# Recognition of a mixed polar and nonpolar surface on a UPF0125 protein

A protein surface that mixes small hydrophobic side chains with charged ones poses a problem of compatibility. A partner has to cover the nonpolar patches, yet every polar group it covers loses contact with water and needs something in return. The bacterial UPF0125 protein EPN72_12820 presented such a site: a set of strands and their neighboring loops, with alanines and aromatic rings lying among glutamates and arginines.

Target sequence: MDNDSPGLVNVEVAAAWPDRQALVALRMPAGSTVADALEKAGFSYATDVGIFGRHAELDQPLVEGDRVEIYRSLLRSPKQARRRRLTHP

Starting sequence of the 93-residue minibinder: NLNKKFSKKELTELQKDLLKLIEKEAKKKAKKEGIDLEDVKDVIDVIKERIKIAVMPYKVTTKKQIINDLKNIVEDLKDYIDLKDINKLLDEQ

Folding the sequences together gives this model.
Amino acid sequence: MDNDSPGLVNVEVAAAWPDRQALVALRMPAGSTVADALEKAGFSYATDVGIFGRHAELDQPLVEGDRVEIYRSLLRSPKQARRRRLTHP
Amino acid sequence: NLNKKFSKKELTELQKDLLKLIEKEAKKKAKKEGIDLEDVKDVIDVIKERIKIAVMPYKVTTKKQIINDLKNIVEDLKDYIDLKDINKLLDEQ
Repeated sequence: MDNDSPGLVNVEVAAAWPDRQALVALRMPAGSTVADALEKAGFSYATDVGIFGRHAELDQPLVEGDRVEIYRSLLRSPKQARRRRLTHP
Repeated sequence: NLNKKFSKKELTELQKDLLKLIEKEAKKKAKKEGIDLEDVKDVIDVIKERIKIAVMPYKVTTKKQIINDLKNIVEDLKDYIDLKDINKLLDEQ
């Protein structure tokens, strides 16, 4: 129970790439959104994000302990990849 | 227990086991249906990146929360591979 916590939420912003990763710890004003955390962490470009494995909206309010996860978008659908049935199994 | 956390070693092993199963099921599906593994590689790589994020050592994340996160993440593979054994692994934690 400490005075430097009132009005702040502790969150993390995480990203992974094939050969690197980022994890940034932030203290955000209460009422801050996912977008605010992304901007402060230097990831304003991110548009596909999640919290604990579920898709999150950029205007979603942050909750104490949230982990904002930056996702790389899927580039093609499964149907497009399996369109052809040219040979037998 | 309900409030227990994975150790770093346990998380590393879980990630390793999960990725091994995903690769196994991807190879099985490609062989069975005659598709090129390269056609599904981008999806699998994206899912591997999301798994990597989910198993980072968060201070407050419980075993239950991590398992739920991983289940949500691997669900995106359901149209590509059989998830039966993968979900069994996660359910057994």

All structures and outcomes described here were computed, and no predicted effect on binding has been checked by experiment.

In the starting model, the binder's second helix laid V46, R50, K52 and I53 against the target, with I53 covering target A14, A15, A16 and E69. Binder D39 and E49 formed salt bridges with target R76 and R72, respectively. The following loop contributed M56 and Y58, and the third helix met the target loop from F52 to R54. Each mutant was built on, and compared with, the best design at that point, called the baseline. Substitutions always refer to the binder.

## M56->I

The M56->I mutant ranked about the same as the starting design. In the loop after the second helix, methionine had rested against target Q21, and isoleucine did likewise, while binder N72 gained a contact with target G53. Exchanging a flexible hydrophobic side chain for a branched one made little difference in this setting, and the baseline kept methionine.

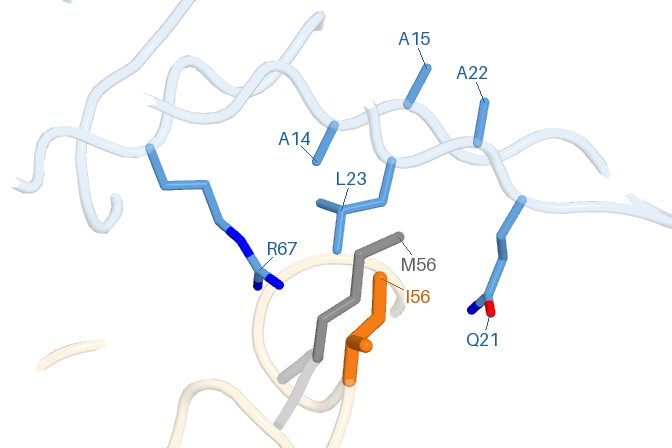
M56->I is shown near target A14, Q21, L23 and R67, with the old side chain in gray, the new one in orange and target residues in blue. Only one of the repeated predictions is pictured each time, with dashes for its possible hydrogen bonds; the text goes by what most predictions agree on, which may be fewer bonds.

## N72->F

N72->F left the ranking essentially unchanged. On the third helix, asparagine had touched target R54, and the larger phenylalanine covered G53 as well. Elsewhere, binder D42 reached target L75, and binder R50 hydrogen-bonded to the backbone of G53. The added contacts brought no predicted advantage, so the substitution was dropped.

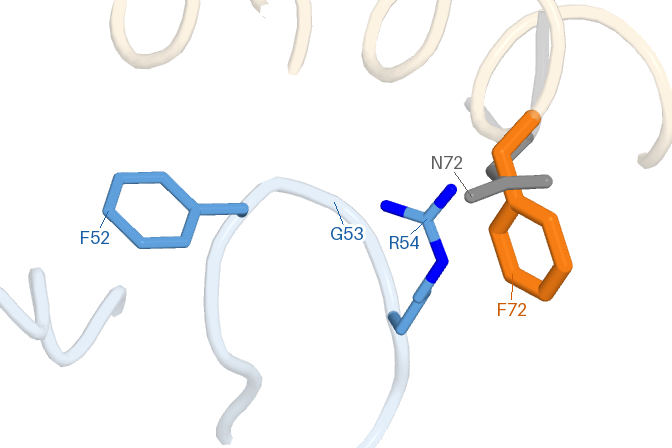
N72->F is shown with target F52, G53 and R54.

## D69->S

With D69->S, the design ranked far better and became the new baseline. The aspartate, on the third helix, had lain against target F52 with its negative charge close to that of target E69. Serine preserved the contact with the ring and formed a hydrogen bond to the backbone of target G53. Binder N72 also gained a hydrogen bond to the F52 backbone and a contact with G53.

A carboxylate is costly to strip of water, especially beside another carboxylate. The small, neutral hydroxyl probably relieved that repulsion while letting the helix settle against the target loop.

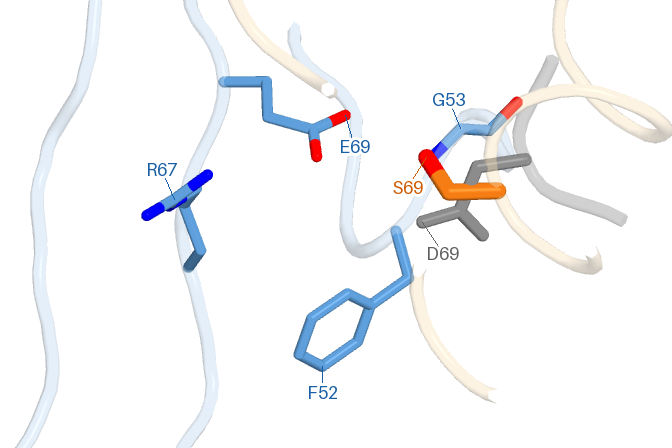
D69->S is shown among target F52, G53, R67 and E69.

## D36->E

The ranking held roughly level after D36->E. This loop aspartate had no persistent contact with the target, and the longer glutamate only grazed target A81 and R83. An extra methylene at the periphery seemed to matter little, and the baseline was unchanged.

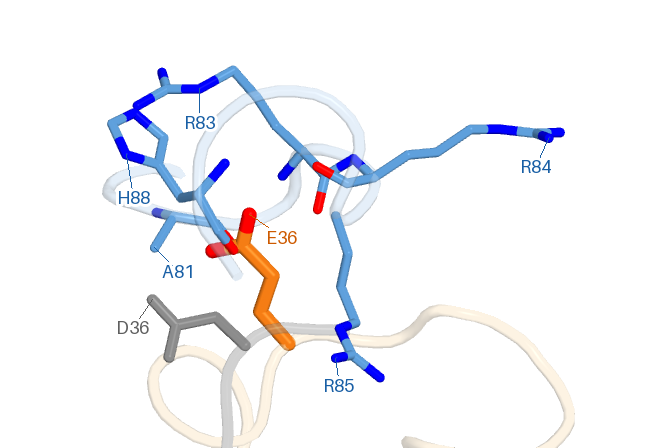
D36->E is shown near target A81, R83, R84 and R85.

## K52->Y

The K52->Y mutant ranked worse and was discarded. From the second helix, lysine had leaned on target A16 and hydrogen-bonded to the backbone of W17. Tyrosine gave up those interactions and instead touched and hydrogen-bonded to target Q21. Lysine combines a flexible nonpolar stem with a charged tip suited to backbone carbonyls, and the rigid ring apparently could not fill both roles.

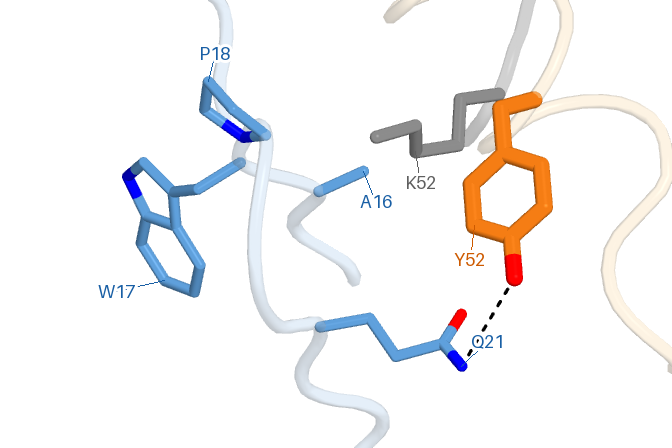
K52->Y is shown with target A16, W17, P18 and Q21.

## M56->I in the S69 background

Introduced into the baseline carrying S69, M56->I ranked better and was retained. Methionine had contacted target A16 and Q21. Isoleucine lay against Q21 and L23, and its backbone hydrogen-bonded to target R67.

The binder also shifted on the target. The backbones of binder A54 and K59 gained hydrogen bonds to target R67 and E12, respectively, while binder I53 left A15 and A16 and reached Y71. The branched side chain may have favored a placement in which the main chain could pair with these charged groups. Since the same substitution had been neutral in the starting design, its benefit appeared to depend on the serine at position 69.

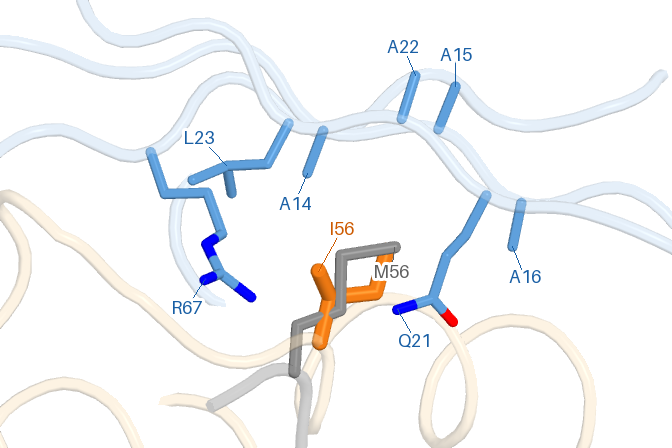
M56->I is shown with target A16, Q21, L23 and R67.

## E49->H, I53->V, Y58->P and Y80->F

Together, E49->H, I53->V, Y58->P and Y80->F ranked better, and all four entered the baseline. On the second helix, glutamate 49 had by then been hydrogen-bonding to the backbone of target R72. Histidine kept that bond and added contacts with target A16, Y71, R72 and L74, as might be expected of a ring that offers both a flat face and polar nitrogens.

Valine 53 lost isoleucine's contact with target Y71 but still touched A14 and E69 and kept the backbone hydrogen bond to R67. Proline 58, like the tyrosine before it, only brushed target E12, L23 and R67. Phenylalanine 80 lost tyrosine's contact with target A81, and binder V60 lost one with V11. Histidine made the most visible addition, but the gain could not be assigned to any one substitution.

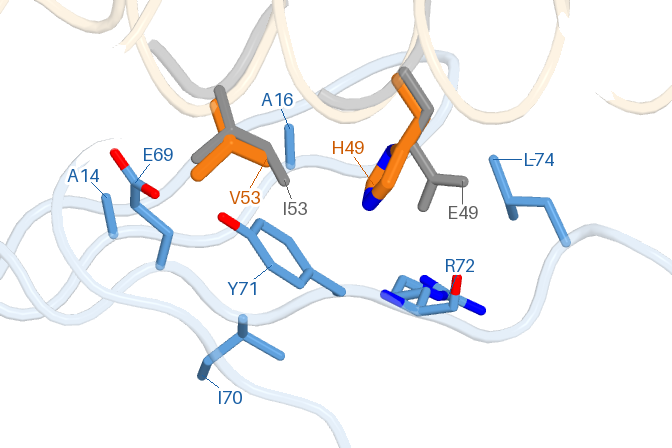
I53->V and E49->H are shown with target A14, A16, E69, Y71, R72 and L74.

## H49->F, I56->L, P57->I and N72->E

The mutant combining H49->F, I56->L, P57->I and N72->E ranked far worse and was rejected. Its placement on the target was too uncertain for new contacts to be described.

In the baseline, H49 had hydrogen-bonded to the target R72 backbone, which a phenylalanine side chain cannot do. Binder I56 had rested on target Q21 and L23, with P57 at the fringe of the same patch. Binder N72 had hydrogen-bonded to target R54 and the F52 backbone, and glutamate lacks its amide donor. Any of these changes might have contributed.

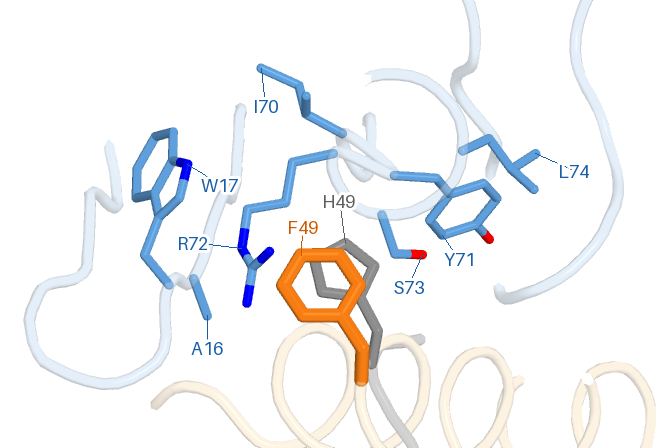
H49->F is shown near target A16, Y71, R72 and L74.

## D76->Q

D76->Q ranked about even with the baseline. The aspartate on the third helix had made no lasting target contact, whereas glutamine hydrogen-bonded to the backbone of target G53. An exposed hydrogen bond often does little more than replace one with water, which may explain the result. Aspartate was kept.

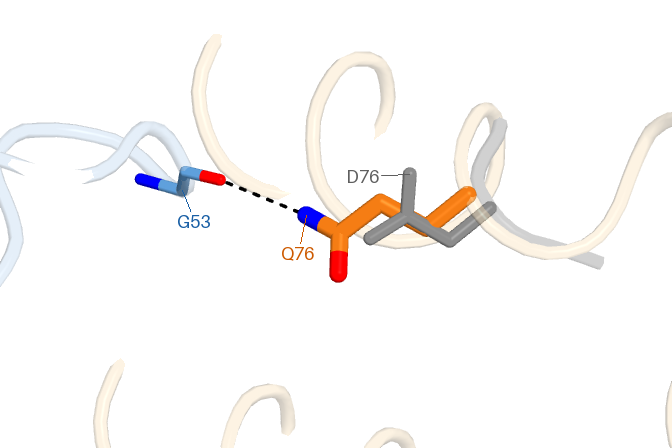
D76->Q is shown beside target G53.

## H49->S, K52->L, V53->I and I56->F

A far worse ranking followed H49->S, K52->L, V53->I and I56->F, and none was carried forward. Serine 49 barely reached target A16 and R72, forfeiting histidine's broad contact and its hydrogen bond. Leucine 52 still touched A16 but could not reproduce lysine's hydrogen bonds to the backbone of target W17 and P18.

Isoleucine 53 added contacts with target A15 and A16, and phenylalanine 56 retained the partners of the residue it replaced. Farther along the loop, binder K59 lost target L23 and A25, and binder V60 lost N10. The losses at 49 and 52 offered a plausible explanation, although neither substitution was tested alone.

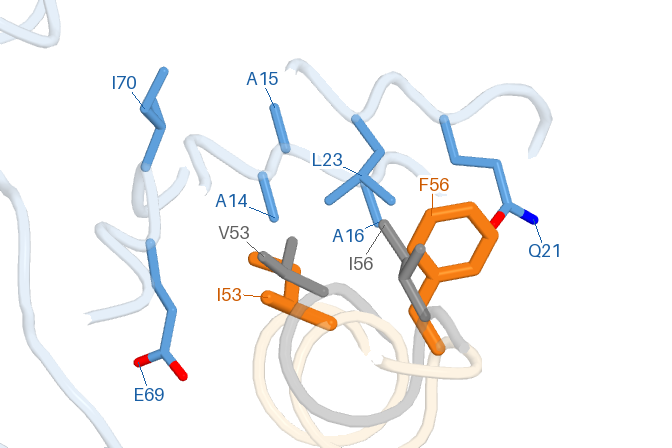
V53->I and I56->F are shown with target A14, A15, A16, Q21, L23 and E69.

## T61->R

T61->R ranked far worse, leaving the baseline in place. The loop threonine had hydrogen-bonded to target E12 and touched F52. Arginine kept the F52 contact and formed a salt bridge with target E69, but it lost the E12 bond and pressed against the like-charged R67. Binder K59 again lost L23 and A25, and V60 lost N10. Repulsion and bulk probably unsettled the loop by more than the salt bridge could repay.

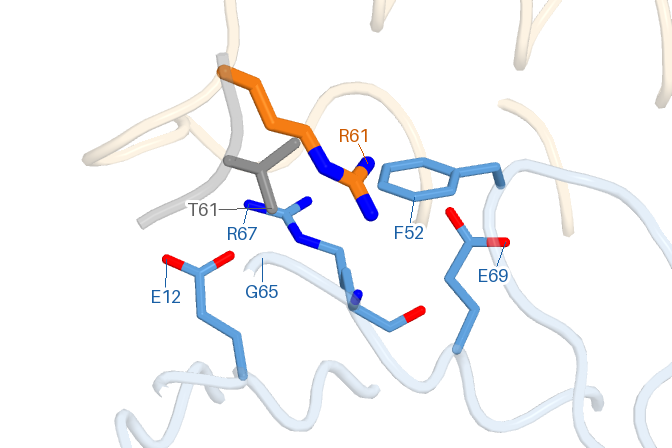
T61->R is shown among target E12, F52, R67 and E69.

## P57->G

The design ranked far worse with P57->G, which was set aside. Proline had only skimmed target Q21, L23 and R67, and glycine still skimmed the latter two. Other residues suffered more: binder K52 lost its hydrogen bond to the target P18 backbone, K59 lost A25, and V60 lost N10. Proline restricts the main chain while glycine frees it, so the proline had probably been holding the loop in a shape that positioned its neighbors.

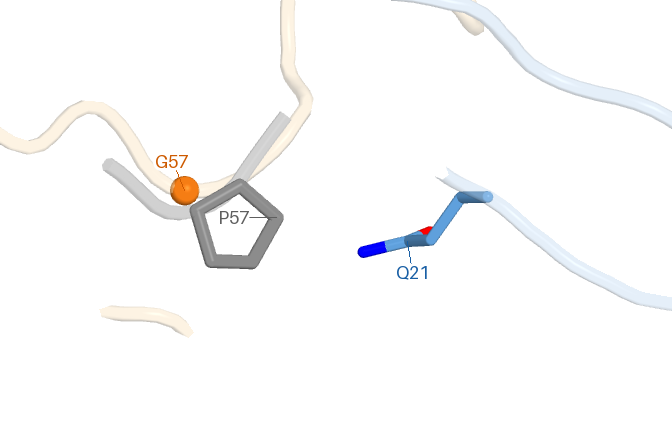
P57->G is shown near target Q21.

## V53->I, P57->G, P58->F and S69->D

Combining V53->I, P57->G, P58->F and S69->D gave a mutant that ranked worse and was not kept. The binder shifted, and isoleucine 53 touched only target E69, without valine's A14 contact or backbone bond to R67. Positions 57 and 58 lost their light contacts. Aspartate 69 formed a salt bridge with target R67, but it lacked serine's hydrogen bonds to G53 and E69 and again placed a negative charge beside the latter.

The backbone bonds from binder A54 and I56 to R67, and from K59 to E12, disappeared. New salt bridges joined binder E33 to target R82 and binder D39 to R76, and binder I35 touched R82. These peripheral gains apparently did not make up for the central losses. The contacts did not clearly explain why the decline was smaller than with P57->G alone.

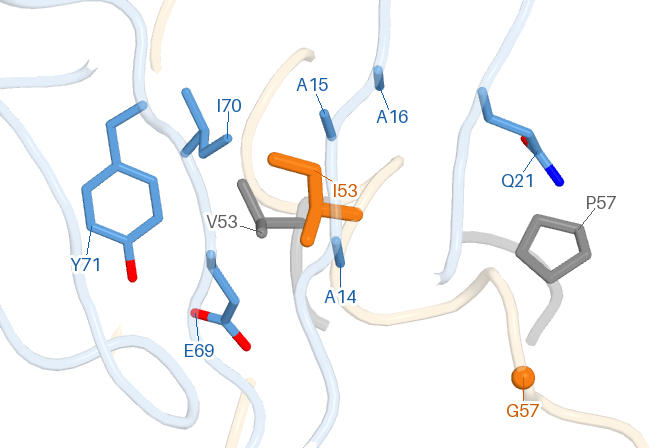
V53->I and P57->G are shown with target A14, A16, Q21, E69 and Y71.

## D36->S

D36->S made no appreciable difference to the ranking and was not adopted. Neither aspartate nor serine kept in contact with the target. Along with the earlier glutamate mutant, this suggested that the loop position was fairly indifferent to length and charge.

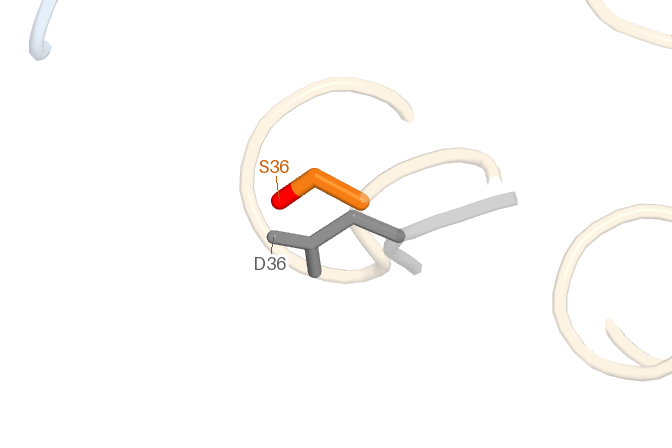
D36->S is shown with no target residue close enough to be drawn.

## V46->A

The V46->A mutant ranked worse, so valine stayed. Position 46, on the second helix, had touched the target in the starting model, but neither residue did so consistently here, and binder H49 even gained a contact with target L75. The contacts did not account for the decline, although valine may have supported the binder's own packing.

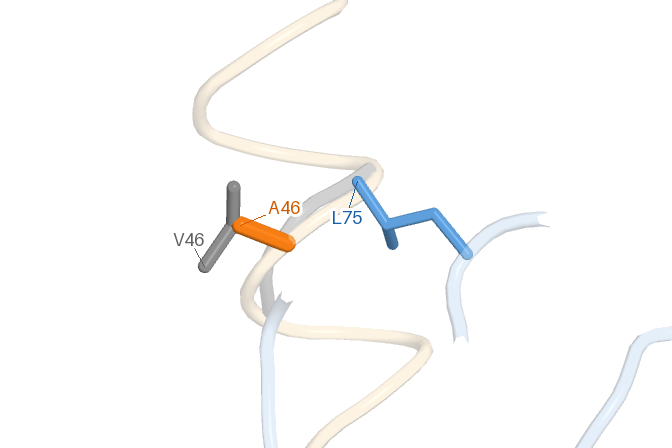
V46->A is shown near target L75.

## D42->N

After D42->N, the ranking was much as before, and the baseline stood. Neither side chain at this position on the second helix engaged the target steadily, so removing the charge apparently cost and gained little.

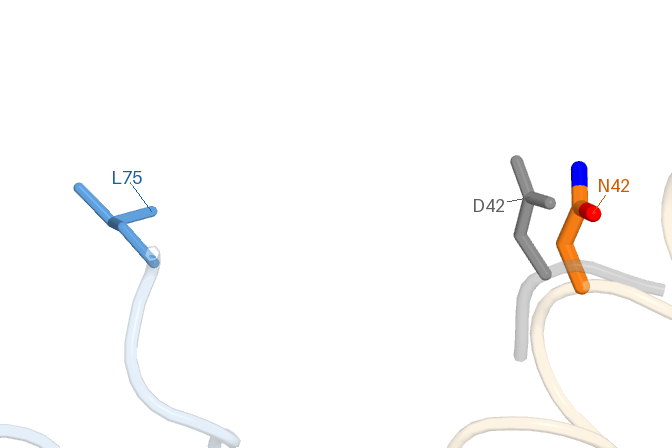
D42->N is shown near target L75.

## The resulting design

The best design carried E49->H, I53->V, M56->I, Y58->P, D69->S and Y80->F. It ranked far better than the starting design, and its interface was predicted with confidence.

Final sequence: NLNKKFSKKELTELQKDLLKLIEKEAKKKAKKEGIDLEDVKDVIDVIKHRIKVAVIPPKVTTKKQIINSLKNIVEDLKDFIDLKDINKLLDEQ

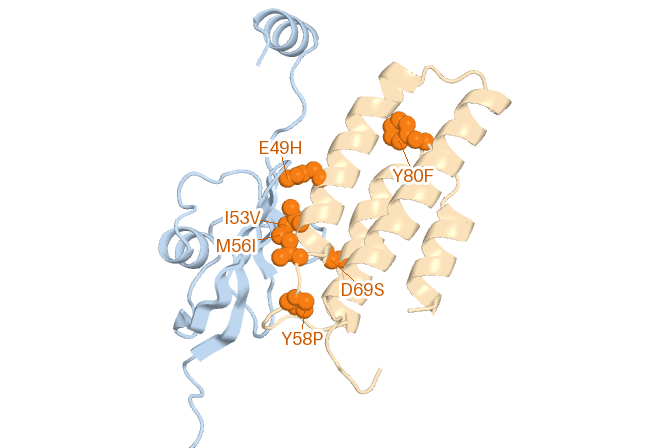
The final complex is shown with the target in pale blue, the binder in pale orange and the side chains that differ from the start as orange spheres.

## What the site favored

On the second helix, the predictions favored a flexible, charged donor at binder position 52, where lysine reached the backbone of target W17 and P18. Histidine at 49 combined contact around target Y71 and L74 with a hydrogen bond, and valine at 53 covered A14, although both were adopted only as part of a group. Valine was preferred to alanine at 46.

In the loop, the models favored isoleucine at 56 against target Q21 and L23, a constraining proline at 57, and a small hydrogen-bonding threonine at 61. Much of the recognition came from the main chain, with binder residues 53, 54 and 56 bonding to target R67, and 59 and 60 to E12. On the third helix, a small, neutral hydroxyl at 69 suited the space by target F52, G53 and E69, with binder N72 bonding to the same target loop.

The predictions argued against an acid at binder position 69, a long cation at 61, an aromatic ring at 52 and glycine at 57. Substitutions at 36, 42 and 76 offered little. The favored binder held its loop in shape, paired its backbone with the target's charged side chains and kept like charges apart.